Target, an ArsC/Spx/MgsR family protein from Saccharicrinis aurantiacus: MKVIFFEKPGCINNTKQKALLAEHNVEVEAKSLLTEQWTKESLRPFFGNLPINKWFNSTAPSIKNGNIKPSDFDEESAIEVMLKEPLLIRRPLMIIDGHRVCGFDHPKVQKLINNIDTSELLVCPQQNNKCD

Starting design, an 84-residue minibinder: QSLDIDSFDDDYDQLMKILRQYEEENGDDYEMTADEQLDLLRRLMRENGIDNPDLWEFLLESVDAYSLQSDSIRFRDFLDFMIA

Folding the sequences together gives this model.
């Protein structure tokens, strides 16, 4: 199975995430999120129905130093600032089977790494340490 | 081929501790070129017994990506970029 993975080159988490996907026989086509020629139309679909504050990379320097607050943005202004400063974009962005998703915690991503064992899908997720 | 995630993560964590100590001992107020930053990283890895080609390739990518944004690197700004 092949996926597209938009990363920050030199991100420790993205590097570990790609390795984990490869361990589960997922072929990863990595692209730099920082040099991708984003448009409003190409970027917006990745966020789906996520609340706007979940579109942002909270570790970005502009957010950590208080220059940018995700709560100040609506849909259009969030996309506009991300086109100017791609480090603000929550990572990874992925294309899986034609579906554009945001975040490694997305259900479509977690399914690729069997984070919900198929035998346990009917009872509870193992990674949450919650069971009846 | 496949990355040894545990070894990579352990060496990365060790390097980050070394870099934070270097900042404490030497300050963060001066700038370096990308080549000087790479020379520093390579020296610190060697001095601390970190021999990890995957980590080195990762660091090359990090410095290259950061240098697209700046002609010179303040040490603290590079650390912030790595974490971002």
């Amino acid at each position: 199975m092949k996926v597209i993975f938009f990363e920050k080159p030199g991100c420790i988490n993205n590097t570990k995430q790609k390795a984990l996907l490869a361990e589960h026989n997922v072929e990863v086509e990595a692209k730099s999120l920082l040099t991708e020629q984003w448009t409003k139309e190409s970027l917006r679909p990745f966020f789906g129905n996520l609340p706007i504050n979940k579109w942002f990379n909270s570790t970005a320097p502009s957010i950590k130093n208080g220059n940018i607050k995700p709560s100040d943005f609506d849909e259009e202004s969030a996309i506009e600032v991300m086109l100017k400063e791609p480090l603000l974009i929550r990572r990874p962005l992925m294309i899986i089977d034609g579906h554009r998703v945001c975040g490694f915690d997305h259900p479509k991503v977690q399914k690729l790494i069997n984070n919900i064992d198929t035998s346990e899908l009917l009872v509870c997720p193992q990674q949450n340490n919650k069971c009846d | 081929q496949s990355l040894d995630i545990d070894s990579f993560d352990d060496d990365y964590d060790q390097l980050m501790k070394i870099l934070r100590q270097y900042e404490e001992e030497n300050g963060d107020d001066y700038e370096m070129t990308a080549d000087e930053q790479l020379d520093l990283l390579r020296r610190l890895m060697r001095e601390n017994g970190i021999d990890n080609p995957d980590l080195w390739e990762f660091l090359l990518e990090s410095v290259d990506a950061y240098s697209l944004q700046s002609d010179s690197i303040r040490f603290r700004d590079f650390l912030d970029f790595m974490i971002a």

The site comprised the target's Lys8–Pro9–Gly10 loop, the adjoining helical face of Ile12, Thr15, Lys16 and Ala19, and a patch around Leu34, Asn57, Thr59, Pro61 and Arg91. The binder's helix 1 lay against the helical face, helix 3 against the loop, and helix 4 and the C-terminus against Lys8 and the patch. All structures and binding effects described here were predicted from computer models, and none was measured.

The first variant carried I83D in helix 4, where the isoleucine had grazed the target's Lys8, Thr59 and Lys64. The replacement was a probable improvement and was kept. Asp83 made only glancing contact with Lys8 and Thr59. No salt bridge appeared, but a negative charge may have suited the nearby lysines better than a hydrocarbon did.

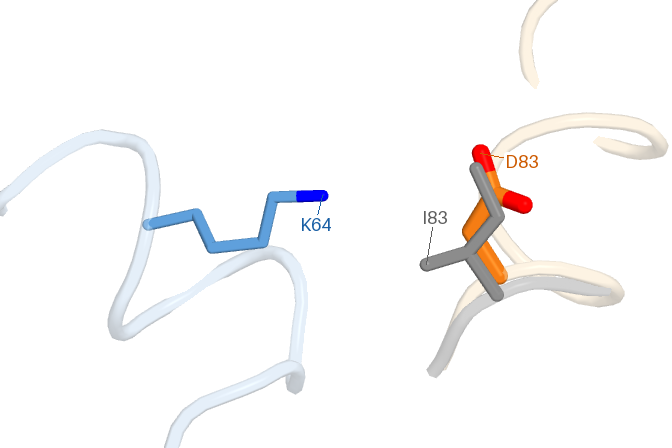
I83D beside the target's Lys64, with the old side chain in gray, the new in orange and target residues in blue. Here and below, any dashes link polar atoms that lie close in one sampled model; the text goes by what most predictions agree on, which may be fewer bonds.

In helix 3, S67K replaced a serine that had no consistent contact with the target. Predicted binding was essentially unaltered, and Ser67 was retained. The lysine found no partner either, which probably explains the indifference.

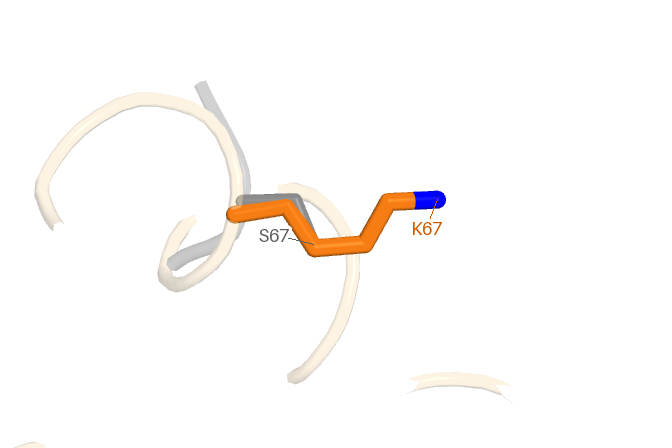
S67K, with no target residue near enough to be drawn.

E23A shortened a helix 1 glutamate that likewise stood clear of the target. It likely disfavored complex formation and was dropped. Ala23 was also out of contact, although the binder's Met82 lost its backbone hydrogen bond to the target's Lys8 and its Asp80 settled against the target's Pro61. The contacts did not explain how so remote a replacement acted.

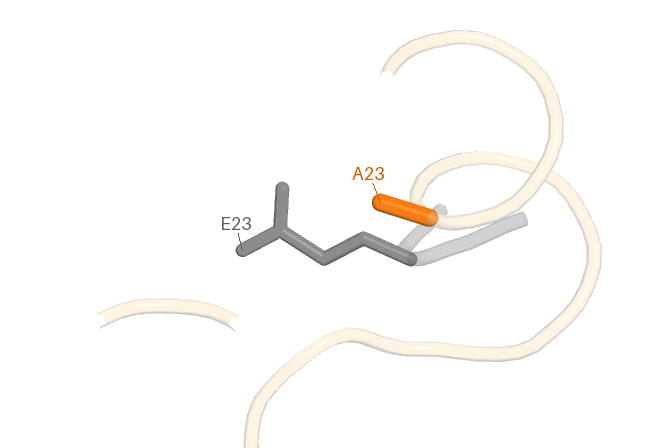
E23A, with no target residue within drawing range.

The next variant combined D9E, Y12H and Q21R in helix 1. Asp9 had packed against the target's Lys16 and formed a salt bridge with it, Tyr12 had rested on the target's Ile12, and Gln21 had no lasting contact. This variant was expected to associate more readily than the best design so far, and all three replacements were carried forward. Glu9 and His12 kept their predecessors' contacts and Arg21 made none, so the gain had no evident structural cause and could not be assigned to any one replacement.

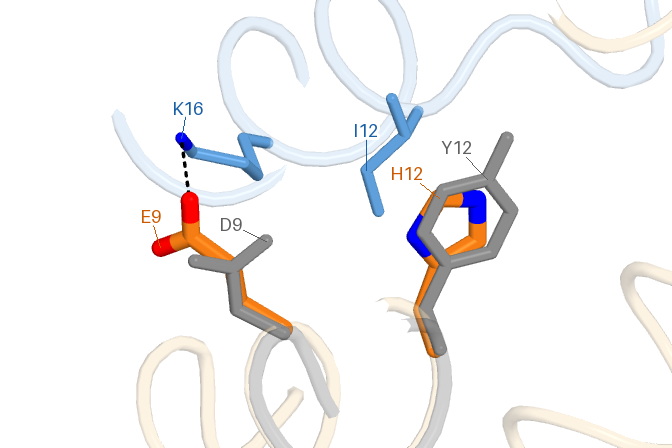
D9E and Y12H with the target's Ile12 and Lys16.

S62R altered a helix 3 serine that had brushed the target's Pro9 and Gly10. It was a probable severe impairment and was discarded. The complex could no longer be modelled with confidence. A long, charged side chain presumably could not fit where the helix ran close to the target's loop.

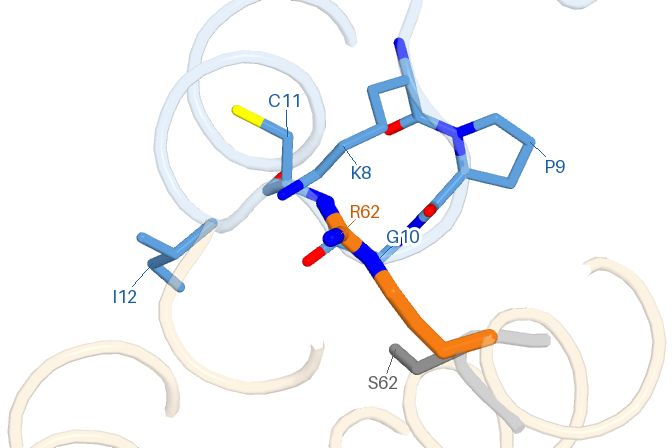
S62R laid onto the earlier design's pose, with the target's Lys8 through Ile12.

The binder's Phe8, which had packed against the target's Ile12 and Thr15, was replaced in F8R. Predicted binding was sharply reduced, and the phenylalanine was retained. No reliable binding arrangement emerged, but a charged group would plausibly have been costly to bury against this largely nonpolar surface.

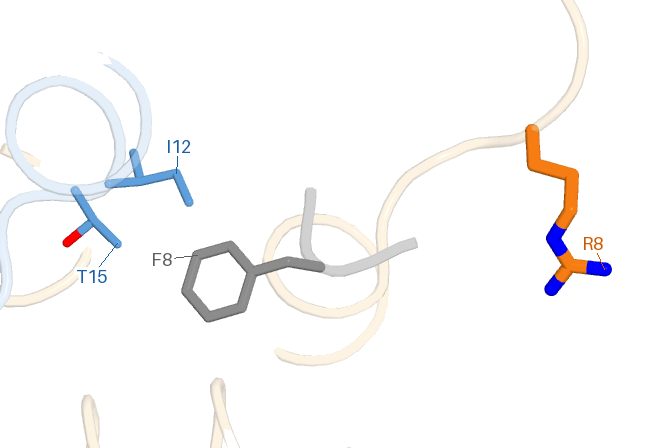
F8R laid onto the earlier design's pose, with the target's Ile12 and Thr15.

I5Q, F8Y and F81N were then made together. Ile5 had lain against the target's Lys16 and Ala19, and Phe8 against Ile12 and Thr15, while Phe81 had packed on Lys8 and Leu34 and hydrogen-bonded to Lys8 through its backbone. The combination likely disfavored complex formation strongly and was dropped. The binder's placement became uncertain. Each replacement added polarity at a hydrophobic contact, but their separate effects could not be distinguished.

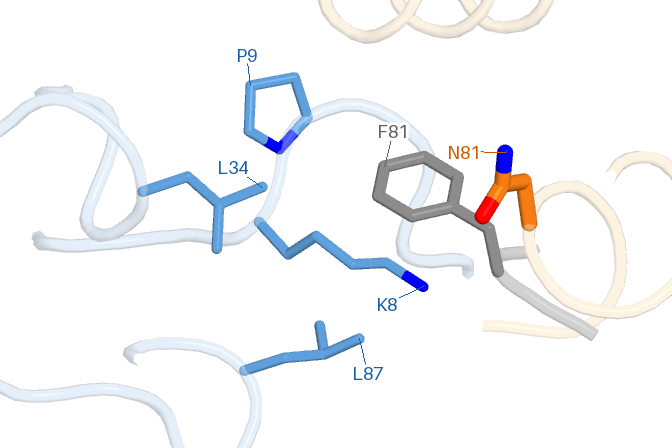
F81N laid onto the earlier design's pose, with the target's Lys8, Pro9, Leu34 and Leu87.

A84Q enlarged the binder's last residue. The alanine had packed against the target's Pro61 and Leu87, with its backbone hydrogen-bonded to Asn57, Thr59 and Arg91. The variant was expected to associate far less readily than the best design so far and was set aside. No dependable model of the complex resulted. Glutamine may have been too large for the space that held the methyl group, displacing the terminal backbone from its partners.

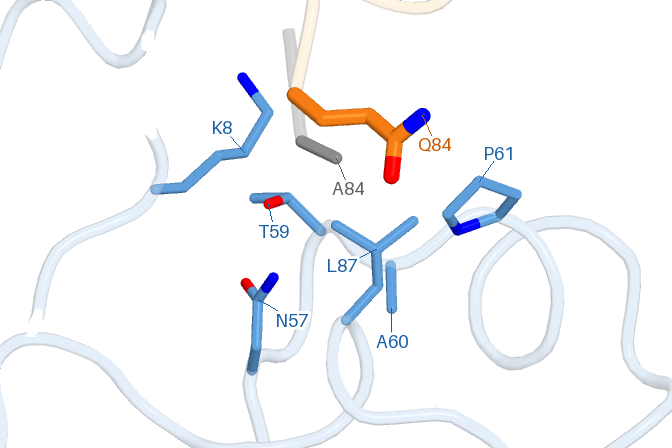
A84Q among the target's Lys8, Asn57, Thr59, Ala60, Pro61 and Leu87.

D80N removed the charge from a helix 4 aspartate that had just reached the target's Pro61. It probably made little difference, and Asp80 was retained. Asparagine, similar in shape, made the same light contact, suggesting that the charge contributed little here.

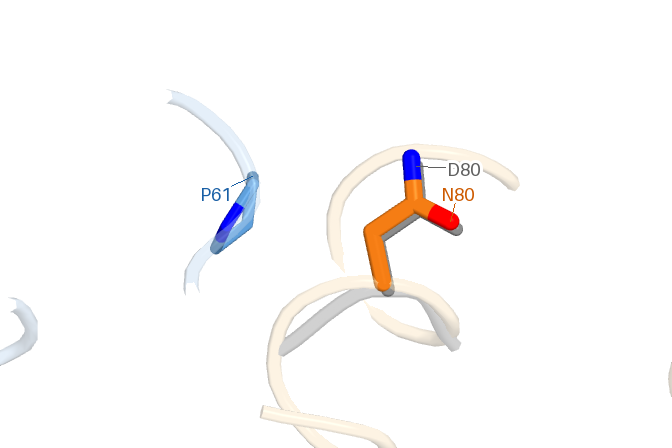
D80N beside the target's Pro61.

F81W enlarged the neighboring ring, which had packed against the target's Lys8 and Leu34. Computed binding stayed about level, and Phe81 remained. Tryptophan preserved both the packing and the backbone hydrogen bond at Lys8 but lost Leu34. The larger ring was apparently accommodated without adding useful contact.

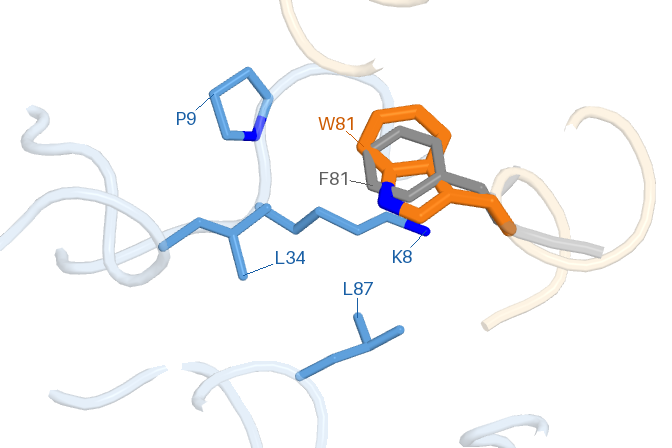
F81W with the target's Lys8, Pro9, Leu34 and Leu87.

F58Q replaced a helix 3 phenylalanine that had spanned the target's Gly10, Cys11, Ile12 and Thr15. It likely left complex formation unaffected and was not adopted. Gln58 packed only on Gly10, but hydrogen-bonded to that residue's backbone, as the binder's Glu61 and Ser62 now also did. In helix 1, Ile5 lost its packing on the target's Ala19, and Glu9 its packing on Lys16. The new polar contacts may have offset the lost nonpolar ones.

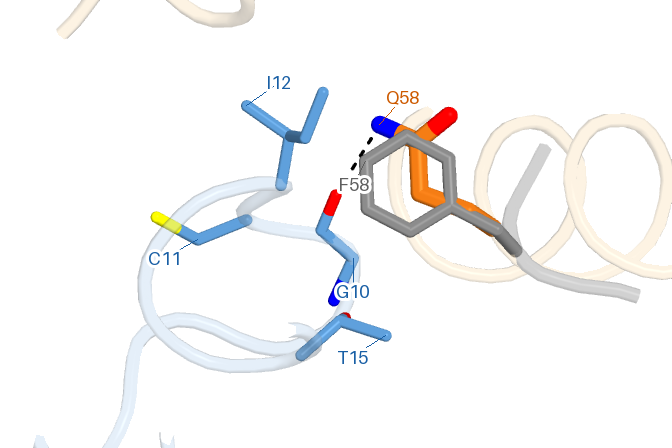
F58Q with the target's Gly10, Cys11, Ile12 and Thr15.

F58L exchanged the same broadly packed ring for leucine. This variant was expected to associate more readily and became the best design so far. Leu58 packed on the target's Gly10 and Ile12. The binder's Glu61 and Ser62 again hydrogen-bonded to the Gly10 backbone, and Glu61 also packed on Pro9, although Ile5 lost Ala19. Removing the ring seemingly let helix 3 settle onto the loop, while leucine, unlike glutamine, preserved hydrophobic contact with Ile12.

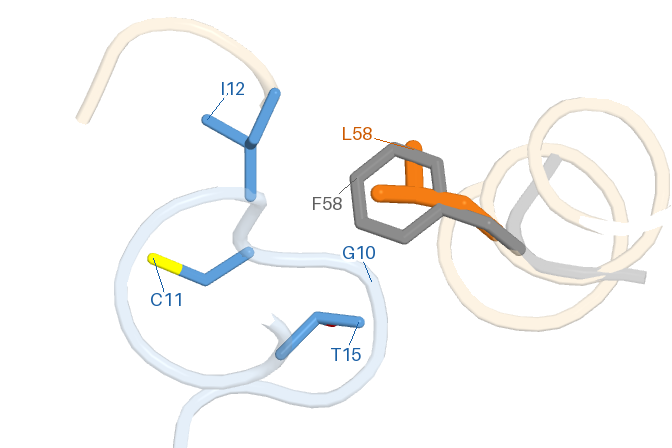
F58L with the target's Gly10, Cys11, Ile12 and Thr15.

L3F, E9D and D83Y followed as one variant. Leu3 had packed against the target's Ala19, Glu9 had formed a salt bridge with Lys16, and Asp83 had skimmed Lys8, Thr59 and Lys64. The set was a probable impairment and was discarded. Phe3 still met Ala19, Asp9 kept the bridge and packed on Lys16, and Tyr83 grazed only Thr59 and Lys64. The binder's Ser62 lost its hydrogen bond to Gly10. Giving up the charge at position 83 may have contributed, but no replacement was isolated here.

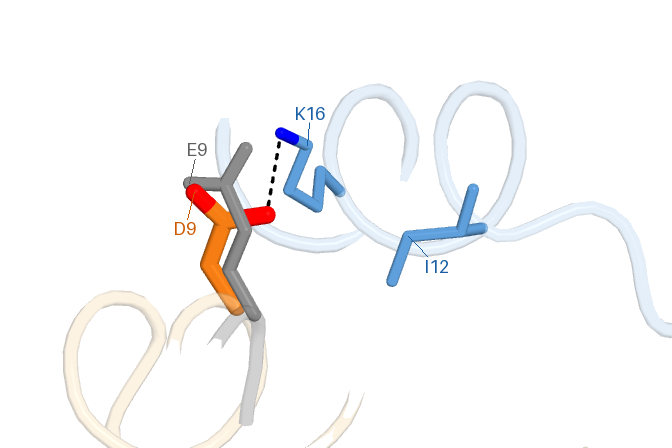
E9D with the target's Ile12 and Lys16.

A65L enlarged a helix 3 alanine that had rested on the target's Pro9. Predicted binding fell steeply, and Ala65 was retained. Leucine still touched Pro9, but the binder's Glu61 and Ser62 both lost their hydrogen bonds to Gly10. The extra bulk probably propped the helix away from the loop.

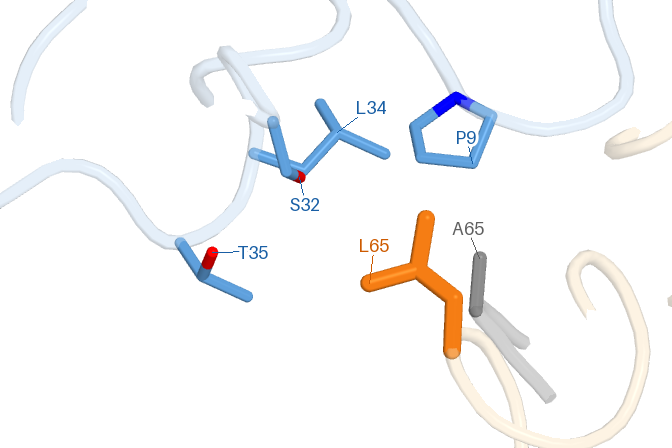
A65L with the target's Pro9, Ser32, Leu34 and Thr35.

E61L replaced the binder glutamate that had packed on the target's Pro9 and hydrogen-bonded to the Gly10 backbone. It likely had little effect on complex formation, and Glu61 stayed. Leucine kept the proline contact without the hydrogen bond, which was therefore either of modest value or balanced by more favorable nonpolar packing.

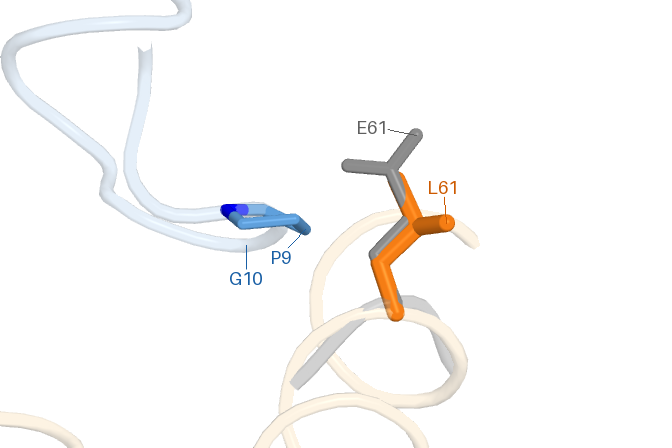
E61L with the target's Pro9 and Gly10.

L58V shortened the leucine that had lain against the target's Gly10 and Ile12. The variant was expected to associate about as readily as the best design so far, so Leu58 was kept. Valine packed on Gly10 and Thr15 instead. Either compact aliphatic side chain appeared adequate, and contact with Ile12 in particular seemed dispensable at this position.

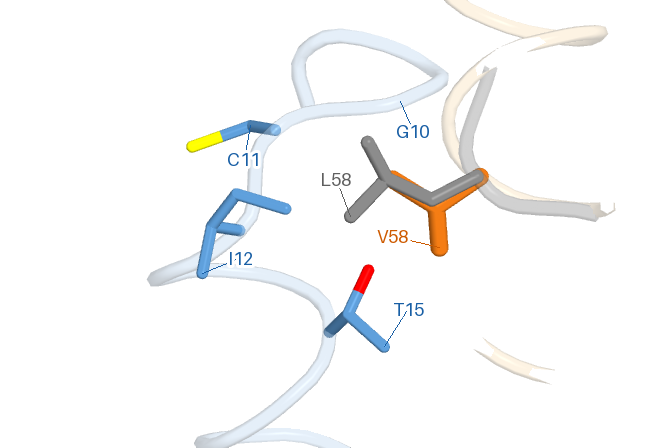
L58V with the target's Gly10, Cys11, Ile12 and Thr15.

F8L replaced the helix 1 ring that had covered the target's Ile12 and Thr15. It was a probable improvement and was kept. Leu8 packed on Ile12 alone, and the binder's Ile5 regained the target's Ala19. A smaller side chain that remained nonpolar, as arginine had not, may have let helix 1 sit more snugly.

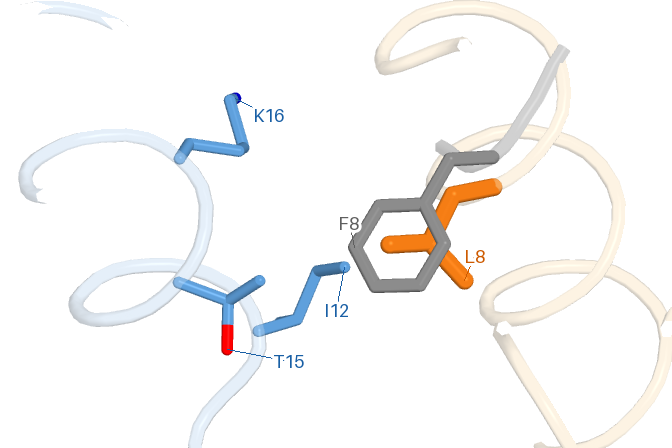
F8L with the target's Ile12, Thr15 and Lys16.

This variant was the best overall. It carried F8L, D9E, Y12H, Q21R, F58L and I83D, had a confidently modelled interface, and was predicted to bind far better than the starting design.

Final design: QSLDIDSLEDDHDQLMKILRRYEEENGDDYEMTADEQLDLLRRLMRENGIDNPDLWELLLESVDAYSLQSDSIRFRDFLDFMDA

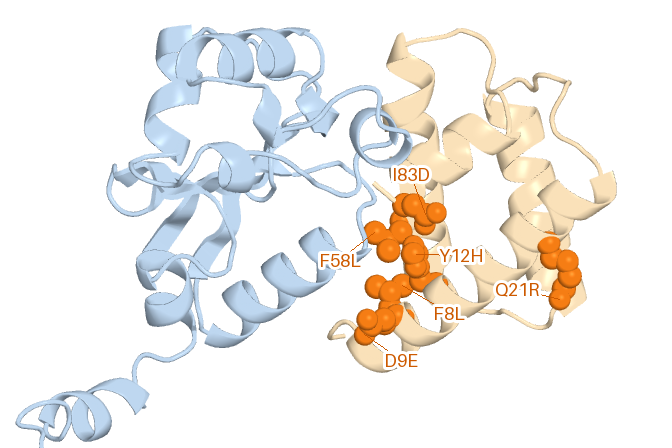
The final complex, with the target in pale blue, the binder in pale orange and side chains that differ from the start as orange spheres.

Against the target's helical face, the predictions favored moderately sized hydrophobic side chains: leucine at binder position 8, and leucine or valine at 58. Ile5 on Lys16 and Ala19, His12 on Ile12 and an acidic residue 9 paired with Lys16 completed this surface, though none was tested alone. Against the target's Pro9 and Gly10, they favored the small Ser62 and Ala65, while binder position 61 accepted glutamate or leucine.

At the C-terminal end, the predictions favored aspartate over isoleucine at binder position 83 and accepted either phenylalanine or tryptophan at 81, against the target's Lys8. They favored the small terminal Ala84, which packed on the target's Pro61 and Leu87 with its backbone bonded to Thr59 and Arg91. They weighed most heavily against added bulk at binder positions 62, 65 and 84, arginine at 8, and making positions 5, 8 and 81 more polar together. Even away from the interface, they preferred Glu23 to alanine.